Student: What stands out at this site on the target, a DUF1844 domain-containing protein from the PVC group?

Tutor: A helix glutamate, a charged residue amid mostly nonpolar neighbours. Every structure and binding effect here is a computational judgement, not a measurement.

Student: The target reads: MPEASFSFFVTTLAMQATIALGDVPEPQTNKSQENLPQAKFIVDTLGMLQEKTKGNLTQEEAALIEGVLYELRMSYVQKTGGKK

The starting nanobody, numbered sequentially along its chain, reads: QVQLVETGGGLVQAGGSLRLSCAASGNISDANYLGWYRQAPGKQRELVAAIDFFGNAKYADSVQGRFTISRDNAKNAVYLQMNSLTPEDTAVYFCNAILFEYSPGKLFKDYWGQGTQVTVSS

Co-folded model of the target and the binder:
Amino acid sequence: MPEASFSFFVTTLAMQATIALGDVPEPQTNKSQENLPQAKFIVDTLGMLQEKTKGNLTQEEAALIEGVLYELRMSYVQKTGGKK
Amino acid sequence: QVQLVETGGGLVQAGGSLRLSCAASGNISDANYLGWYRQAPGKQRELVAAIDFFGNAKYADSVQGRFTISRDNAKNAVYLQMNSLTPEDTAVYFCNAILFEYSPGKLFKDYWGQGTQVTVSS
């Protein structure tokens, strides 16, 4: 059982966002897995968590959520053609 | 690094059952996405079933109600129970794990087993 931690929670949300962005390994399926509104909601949720936890994170936790948000936002921007 | 090894494949008659097991050499208890894929000759690899950390499972339409994916984090393994098999289920079955491994431009890395053959005779 993984322990309940900030880092595990962030990576769990990151996986859900990655799925919504269509960035998981692709089996050649008939079904679209991309859901950009859901991806945006999850990314915005992570941003809110970063702000609410400001000043209360270890250096490692802060670096983790910062890196996760950067990568997810970059993917989202690429999927929307550069418009947020 | 994670290595995945599938077992439990083989020859079975239509209507029969098989249970596939996937053992991991590295810790997959933190994996948010574990899956079984299959590839029939001349076809592309397709998703069969996936399970997240919380136990939520998704299935291909063709196997819904017949197959059950499960994970056992204590044994570091994932399973696929396959019931009511038909010849159309004949394929090589692959175990897949997706782990958080951050690198520039990528948050997750996927791992694949070598596959196990399932053959369903009519």

How do they meet?

Tutor: The binder's CDR3 covers target helices, hydrogen-bonding to that glutamate, E71. CDR1 lies over target M15 and I19, and CDR2 reaches P2 and F8.

Student: Which way would the binder replacements F54→L and K58→S move predicted binding?

Tutor: Upward. In CDR2, F54 grazed target T12, whereas leucine rests on M1. Serine meets target loop residue Q28, where lysine had no steady contact. Either could be responsible, and both enter the running best.

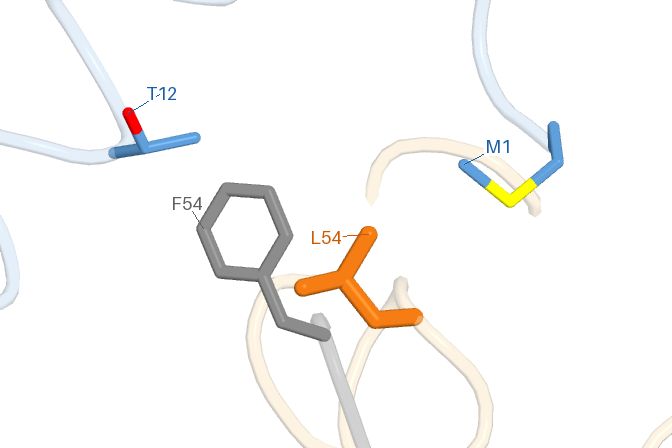
F54→L near target M1 and T12, with the old side chain gray, the new orange and target residues blue. Dashes in these pictures mark polar contacts in a single prediction; the text goes by what most predictions agree on, which may be fewer bonds.

Student: Is predicted binding impaired by F53→V, I98→V and F100→L?

Tutor: Yes, severely. Binder F53 covered target P2, F8 and T12, I98 touched M15, and F100 met T11, L64 and V68. The mutant cannot be placed reliably; shrinking three hydrophobic groups together probably removes too much packing.

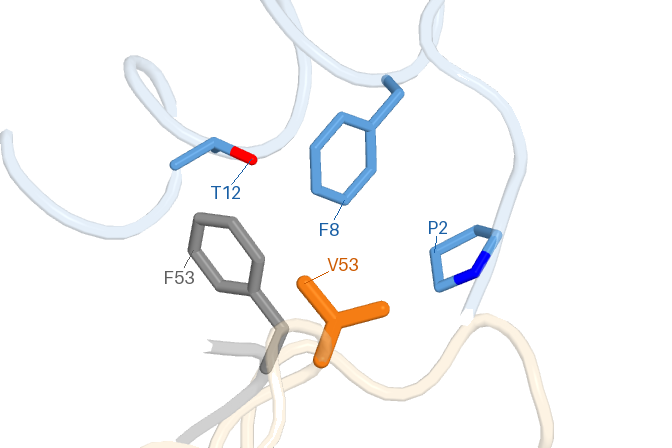
F53→V with target P2, F8 and T12.

Student: With N32→Q, does the modelled binder hold on any differently?

Tutor: Yes, it is predicted to hold far better. In the running best, this CDR1 asparagine only rested on target M15. Glutamine adds packing against F8 and T12 and hydrogen bonds to T11 and T12, its extra methylene apparently bringing the amide within reach. Binder Y33 also gains a bond to target Q16, and N56 a backbone bond to Q28. This becomes the running best.

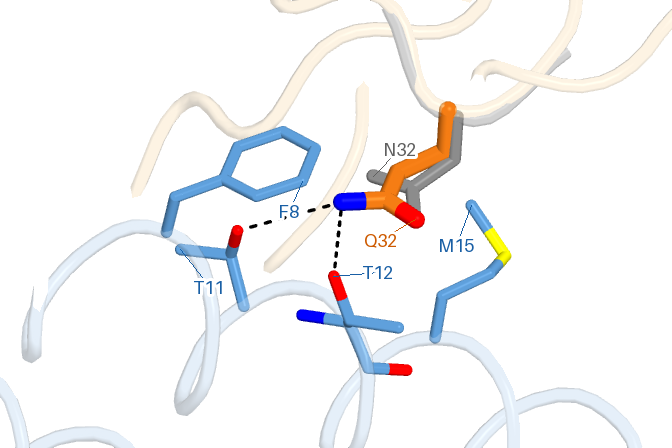
N32→Q with target F8, T11, T12 and M15.

Student: Does K106→S tend to improve or spoil computed binding?

Tutor: It seems to do neither. Both CDR3 residues merely brush target E71, so the lysine's charge probably contributes little. The running best stands.

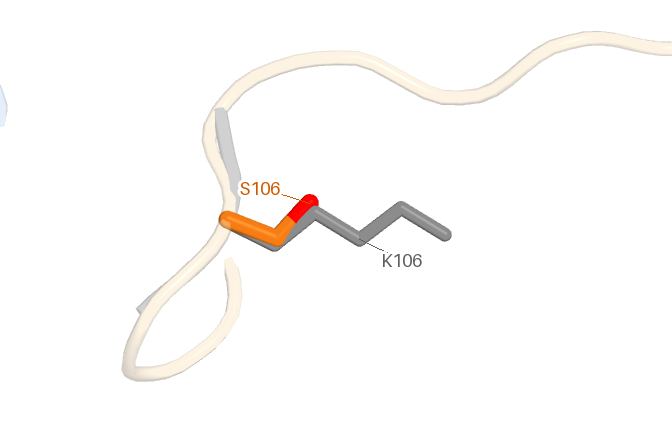
K106→S, with no target residue close enough to draw.

Student: Weaker or stronger in prediction: I51→F, L54→F and Y102→N?

Tutor: Much weaker. Binder Y102 lay against target G67 and E71, hydrogen-bonding to the latter; the shorter asparagine makes no steady contact. That is a plausible cause, though F51 also loses a faint touch on target Q28 and F54 settles on M1.

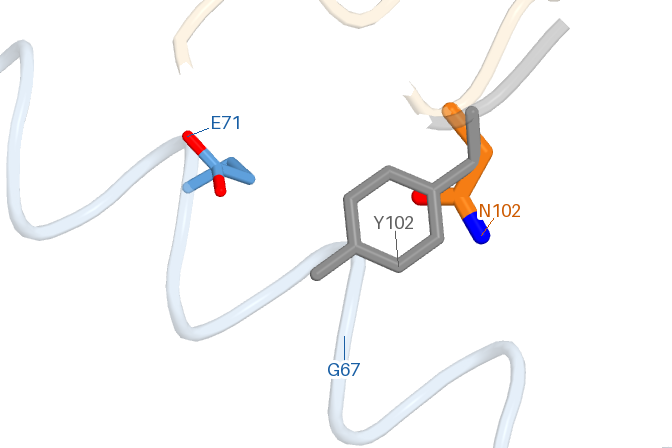
Y102→N with target G67 and E71.

Student: How would F100→T fare against the running best?

Tutor: Likely far worse. The CDR3 ring spanned target T11, L64 and V68, while threonine just grazes T11. Binder Y102 also loses E71. This lone replacement suggests that the patch needs a large hydrophobic group.

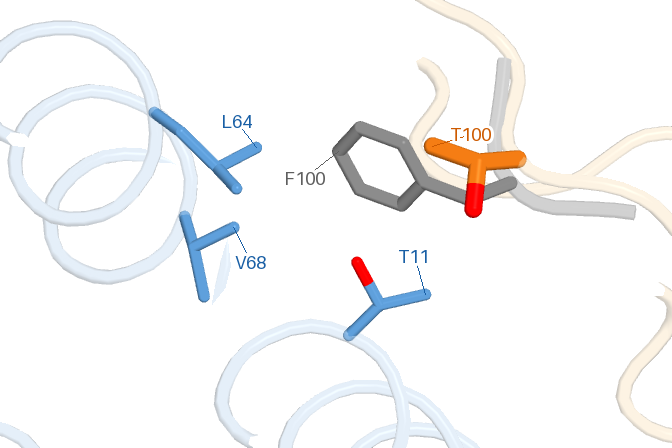
F100→T with target T11, L64 and V68.

Student: Where do D30→Y and F100→M send predicted binding?

Tutor: Sharply downward. At CDR1 position 30, tyrosine keeps target F8 and adds P2. Methionine retains T11 but loses L64 and V68, and binder Q32 loses its T11 bond. A flexible chain may substitute poorly for a ring, though the two replacements aren't separated.

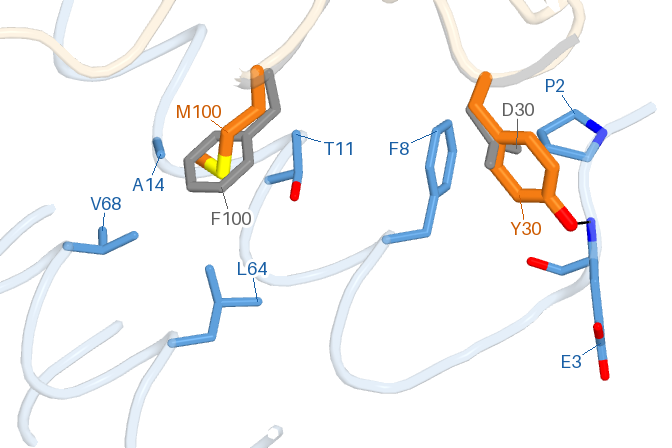
F100→M and D30→Y with target P2, F8, T11, L64 and V68.

Student: Do Q32→T and I98→F impair computed binding?

Tutor: Yes, greatly. Threonine keeps only target M15, giving up both of glutamine's hydrogen bonds, presumably for lack of reach. In CDR3, F98 stays on M15 but trades P27 for V24, so it may share the blame.

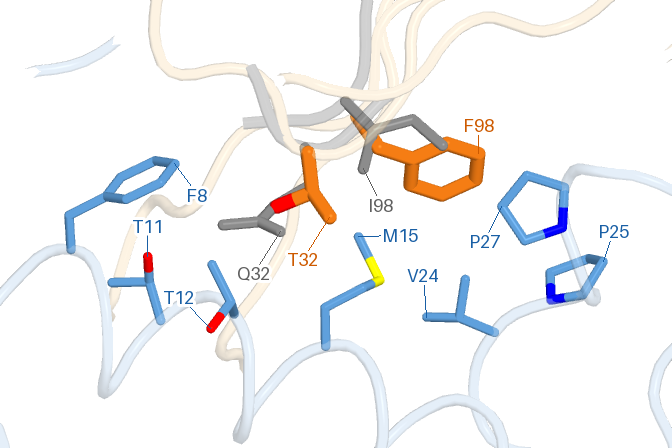
Q32→T and I98→F with target T11, T12, M15, V24 and P27.

Student: Would Q32→F with Y102→A change the predicted hold?

Tutor: Yes, it loses much of its hold. Phenylalanine covers target F8, T11, T12 and M15 but cannot hydrogen-bond to the threonines, and alanine leaves G67 and E71. Either loss could matter.

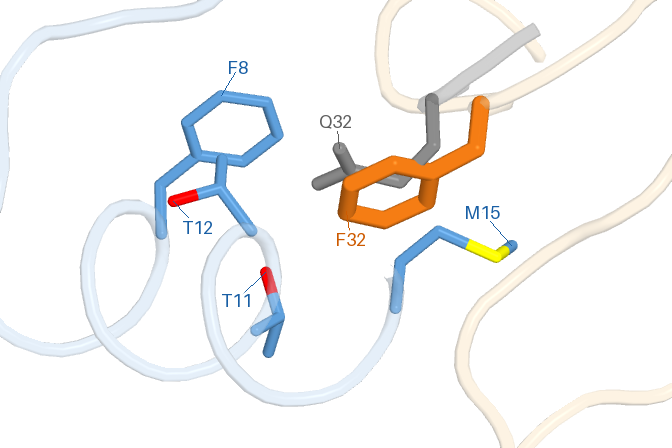
Q32→F with target F8, T11, T12 and M15.

Student: Is N56→F expected to improve binding or spoil it?

Tutor: Neither, apparently. This CDR2 position keeps its backbone hydrogen bond to target Q28, which may explain why a very different side chain is tolerated. The running best keeps asparagine.

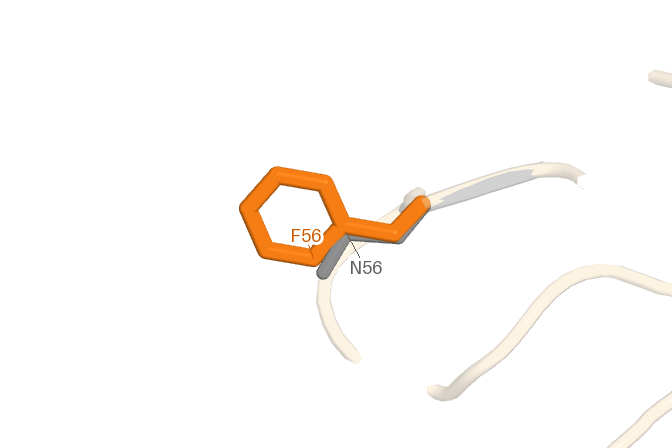
N56→F, with no target residue near enough to draw.

Student: Is the mutant with S29→Y, A57→L and L107→M modelled as weaker or stronger?

Tutor: Far weaker. In CDR1, Y29 turns a faint touch on target P2 into packing and bonds to the M1 and E3 backbone. M107 keeps leucine's contacts with V68, E71 and L72. L57 loses a slight touch on Q28, and binder Y33 loses M15 and Q16. These contacts don't single out a cause.

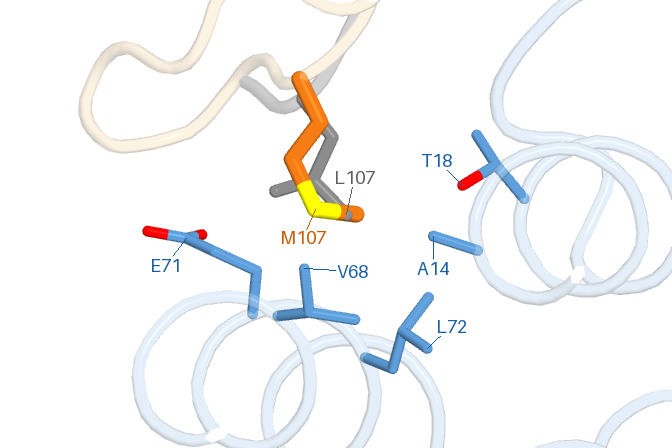
L107→M with target V68, E71 and L72.

Student: How would I51→S with L107→N compare with the running best?

Tutor: Likely worse. Binder position 51 skims target Q28 either way. In CDR3, asparagine only brushes V68 and E71 and loses L72, suggesting that a polar amide suits this largely nonpolar patch poorly, although S51 could contribute.

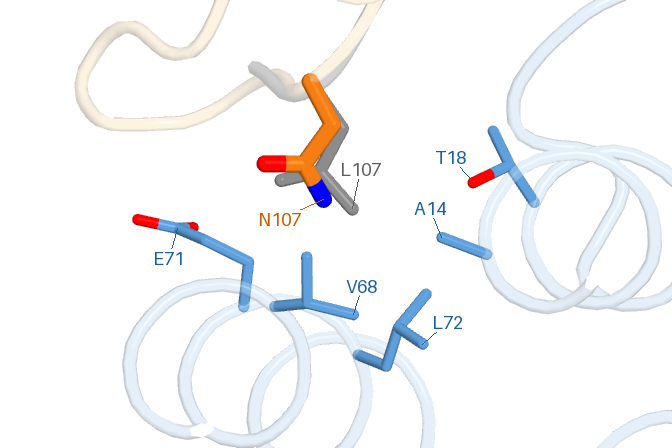
L107→N with target V68, E71 and L72.

Student: In what direction would D52→Y and L54→F shift computed binding?

Tutor: Downward. Y52 exchanges a light touch on target Q28 for packing on I19, and position 54 moves from M1 to T12. Binder Y33 loses M15, Q16 and P27, so the added CDR2 bulk may displace it.

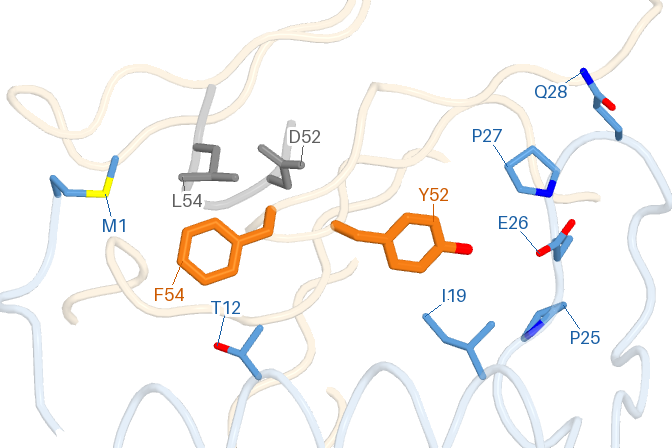
D52→Y and L54→F with target M1, T12, I19 and Q28.

Student: Does predicted binding suffer with G105→L and F108→I?

Tutor: Yes, heavily. Glycine's backbone bond to target E71 disappears, as does binder Y102's. I108 keeps M15 and T18 but swaps A14 for V24. The CDR3 loop may need glycine's flexibility, the ring, or both.

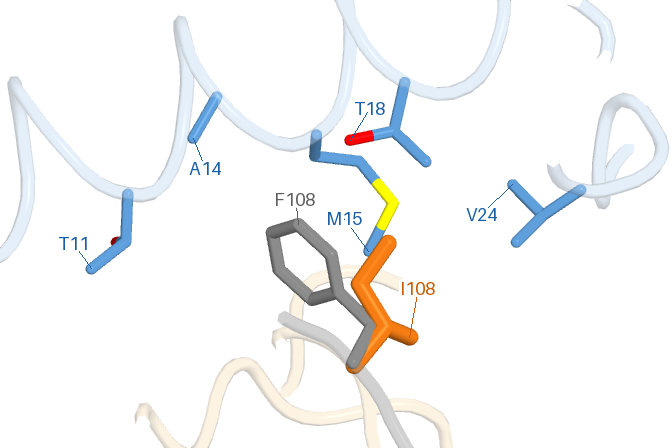
F108→I with target A14, M15, T18 and V24.

Student: Does the modelled grip change with Q32→F, N56→G and Y102→R?

Tutor: Yes, it is predicted to loosen greatly. Position 32 again loses its threonine bonds, and G56 leaves target Q28. Arginine might pair with E71, yet it rests on L64 instead. All three give up hydrogen bonds, so none can be blamed alone.

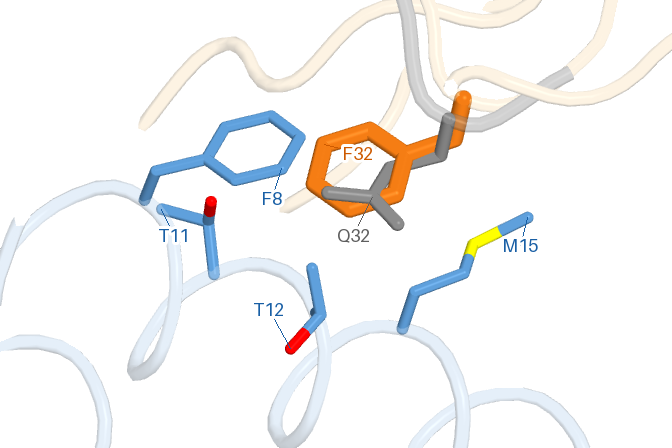
Q32→F with target F8, T11, T12 and M15.

Student: Would L34→N, F100→Y and K106→S tend to improve or spoil predicted binding?

Tutor: They tend to improve it. Y100 preserves the ring's packing on target T11, L64 and V68, position 34 has no steady contact either way, and S106 still skims E71. The contacts don't explain the gain. Since K106→S alone changed little, the other two are likelier contributors. All three join the running best.

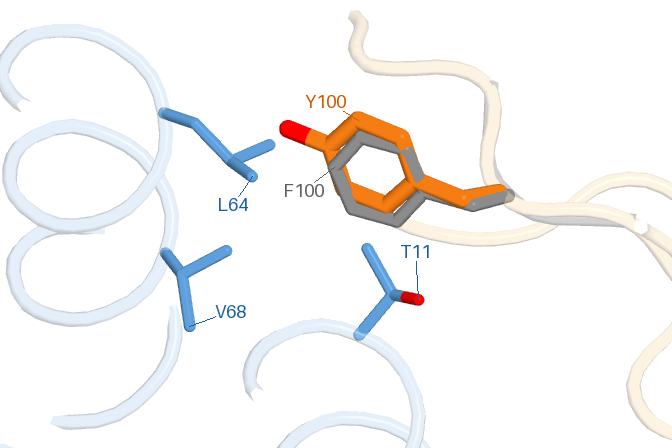
F100→Y with target T11, L64 and V68.

Student: Weaker or stronger, as computed: A57→L?

Tutor: Much weaker. Both CDR2 residues only graze target Q28, but neighbouring binder N56 loses its backbone bond there. Leucine may disturb the loop's fit, which would also help explain the earlier mutant containing it.

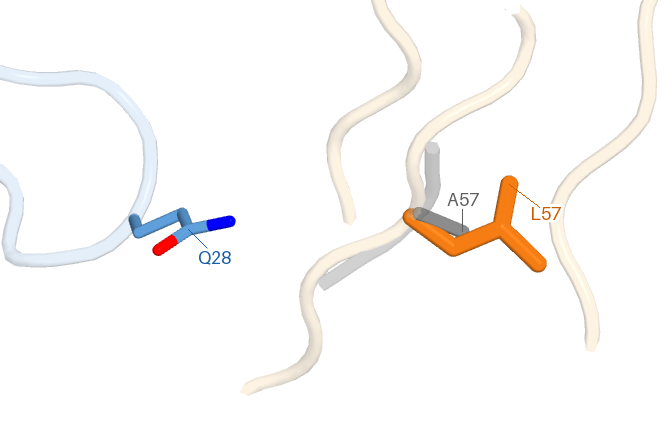
A57→L with target Q28.

Student: Which design is best overall?

Tutor: The one carrying N32→Q, L34→N, F54→L, K58→S, F100→Y and K106→S. It is predicted to bind far better than the start, with a confidently modelled interface. Its sequence is: QVQLVETGGGLVQAGGSLRLSCAASGNISDAQYNGWYRQAPGKQRELVAAIDFLGNASYADSVQGRFTISRDNAKNAVYLQMNSLTPEDTAVYFCNAILYEYSPGSLFKDYWGQGTQVTVSS

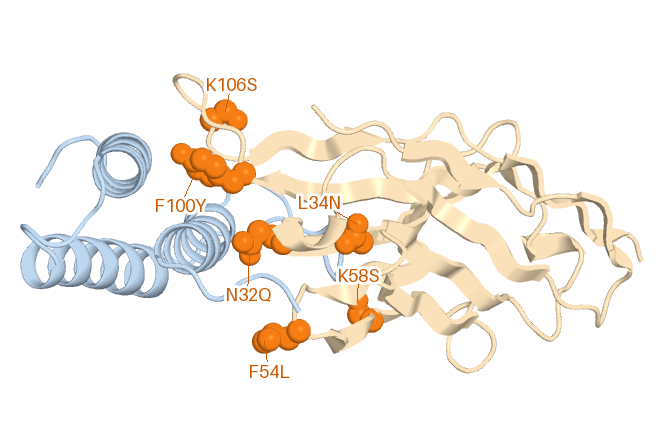
The final complex, with the target pale blue, the binder pale orange and changed side chains as orange spheres.

Student: So what does this target want from a binder?

Tutor: The predictions favor glutamine at binder position 32, long and polar enough to bond with target T11 and T12, and an aromatic ring at 100 over T11, L64 and V68. Those have the most direct support. Evidence from combined replacements favors Y102 and G105 at target E71, a nonpolar residue at 107, and full-sized hydrophobic groups in F53, I98 and F108. Binder Y33 bonds to target Q16, while L47, A50, S58 and the backbone of 56 meet the Q28 loop.

Positions 56 and 106 tolerate some change. The predictions argue against shrinking the hydrophobic contacts, trading hydrogen bonds for bulk, or enlarging A57, however little of the target it touches.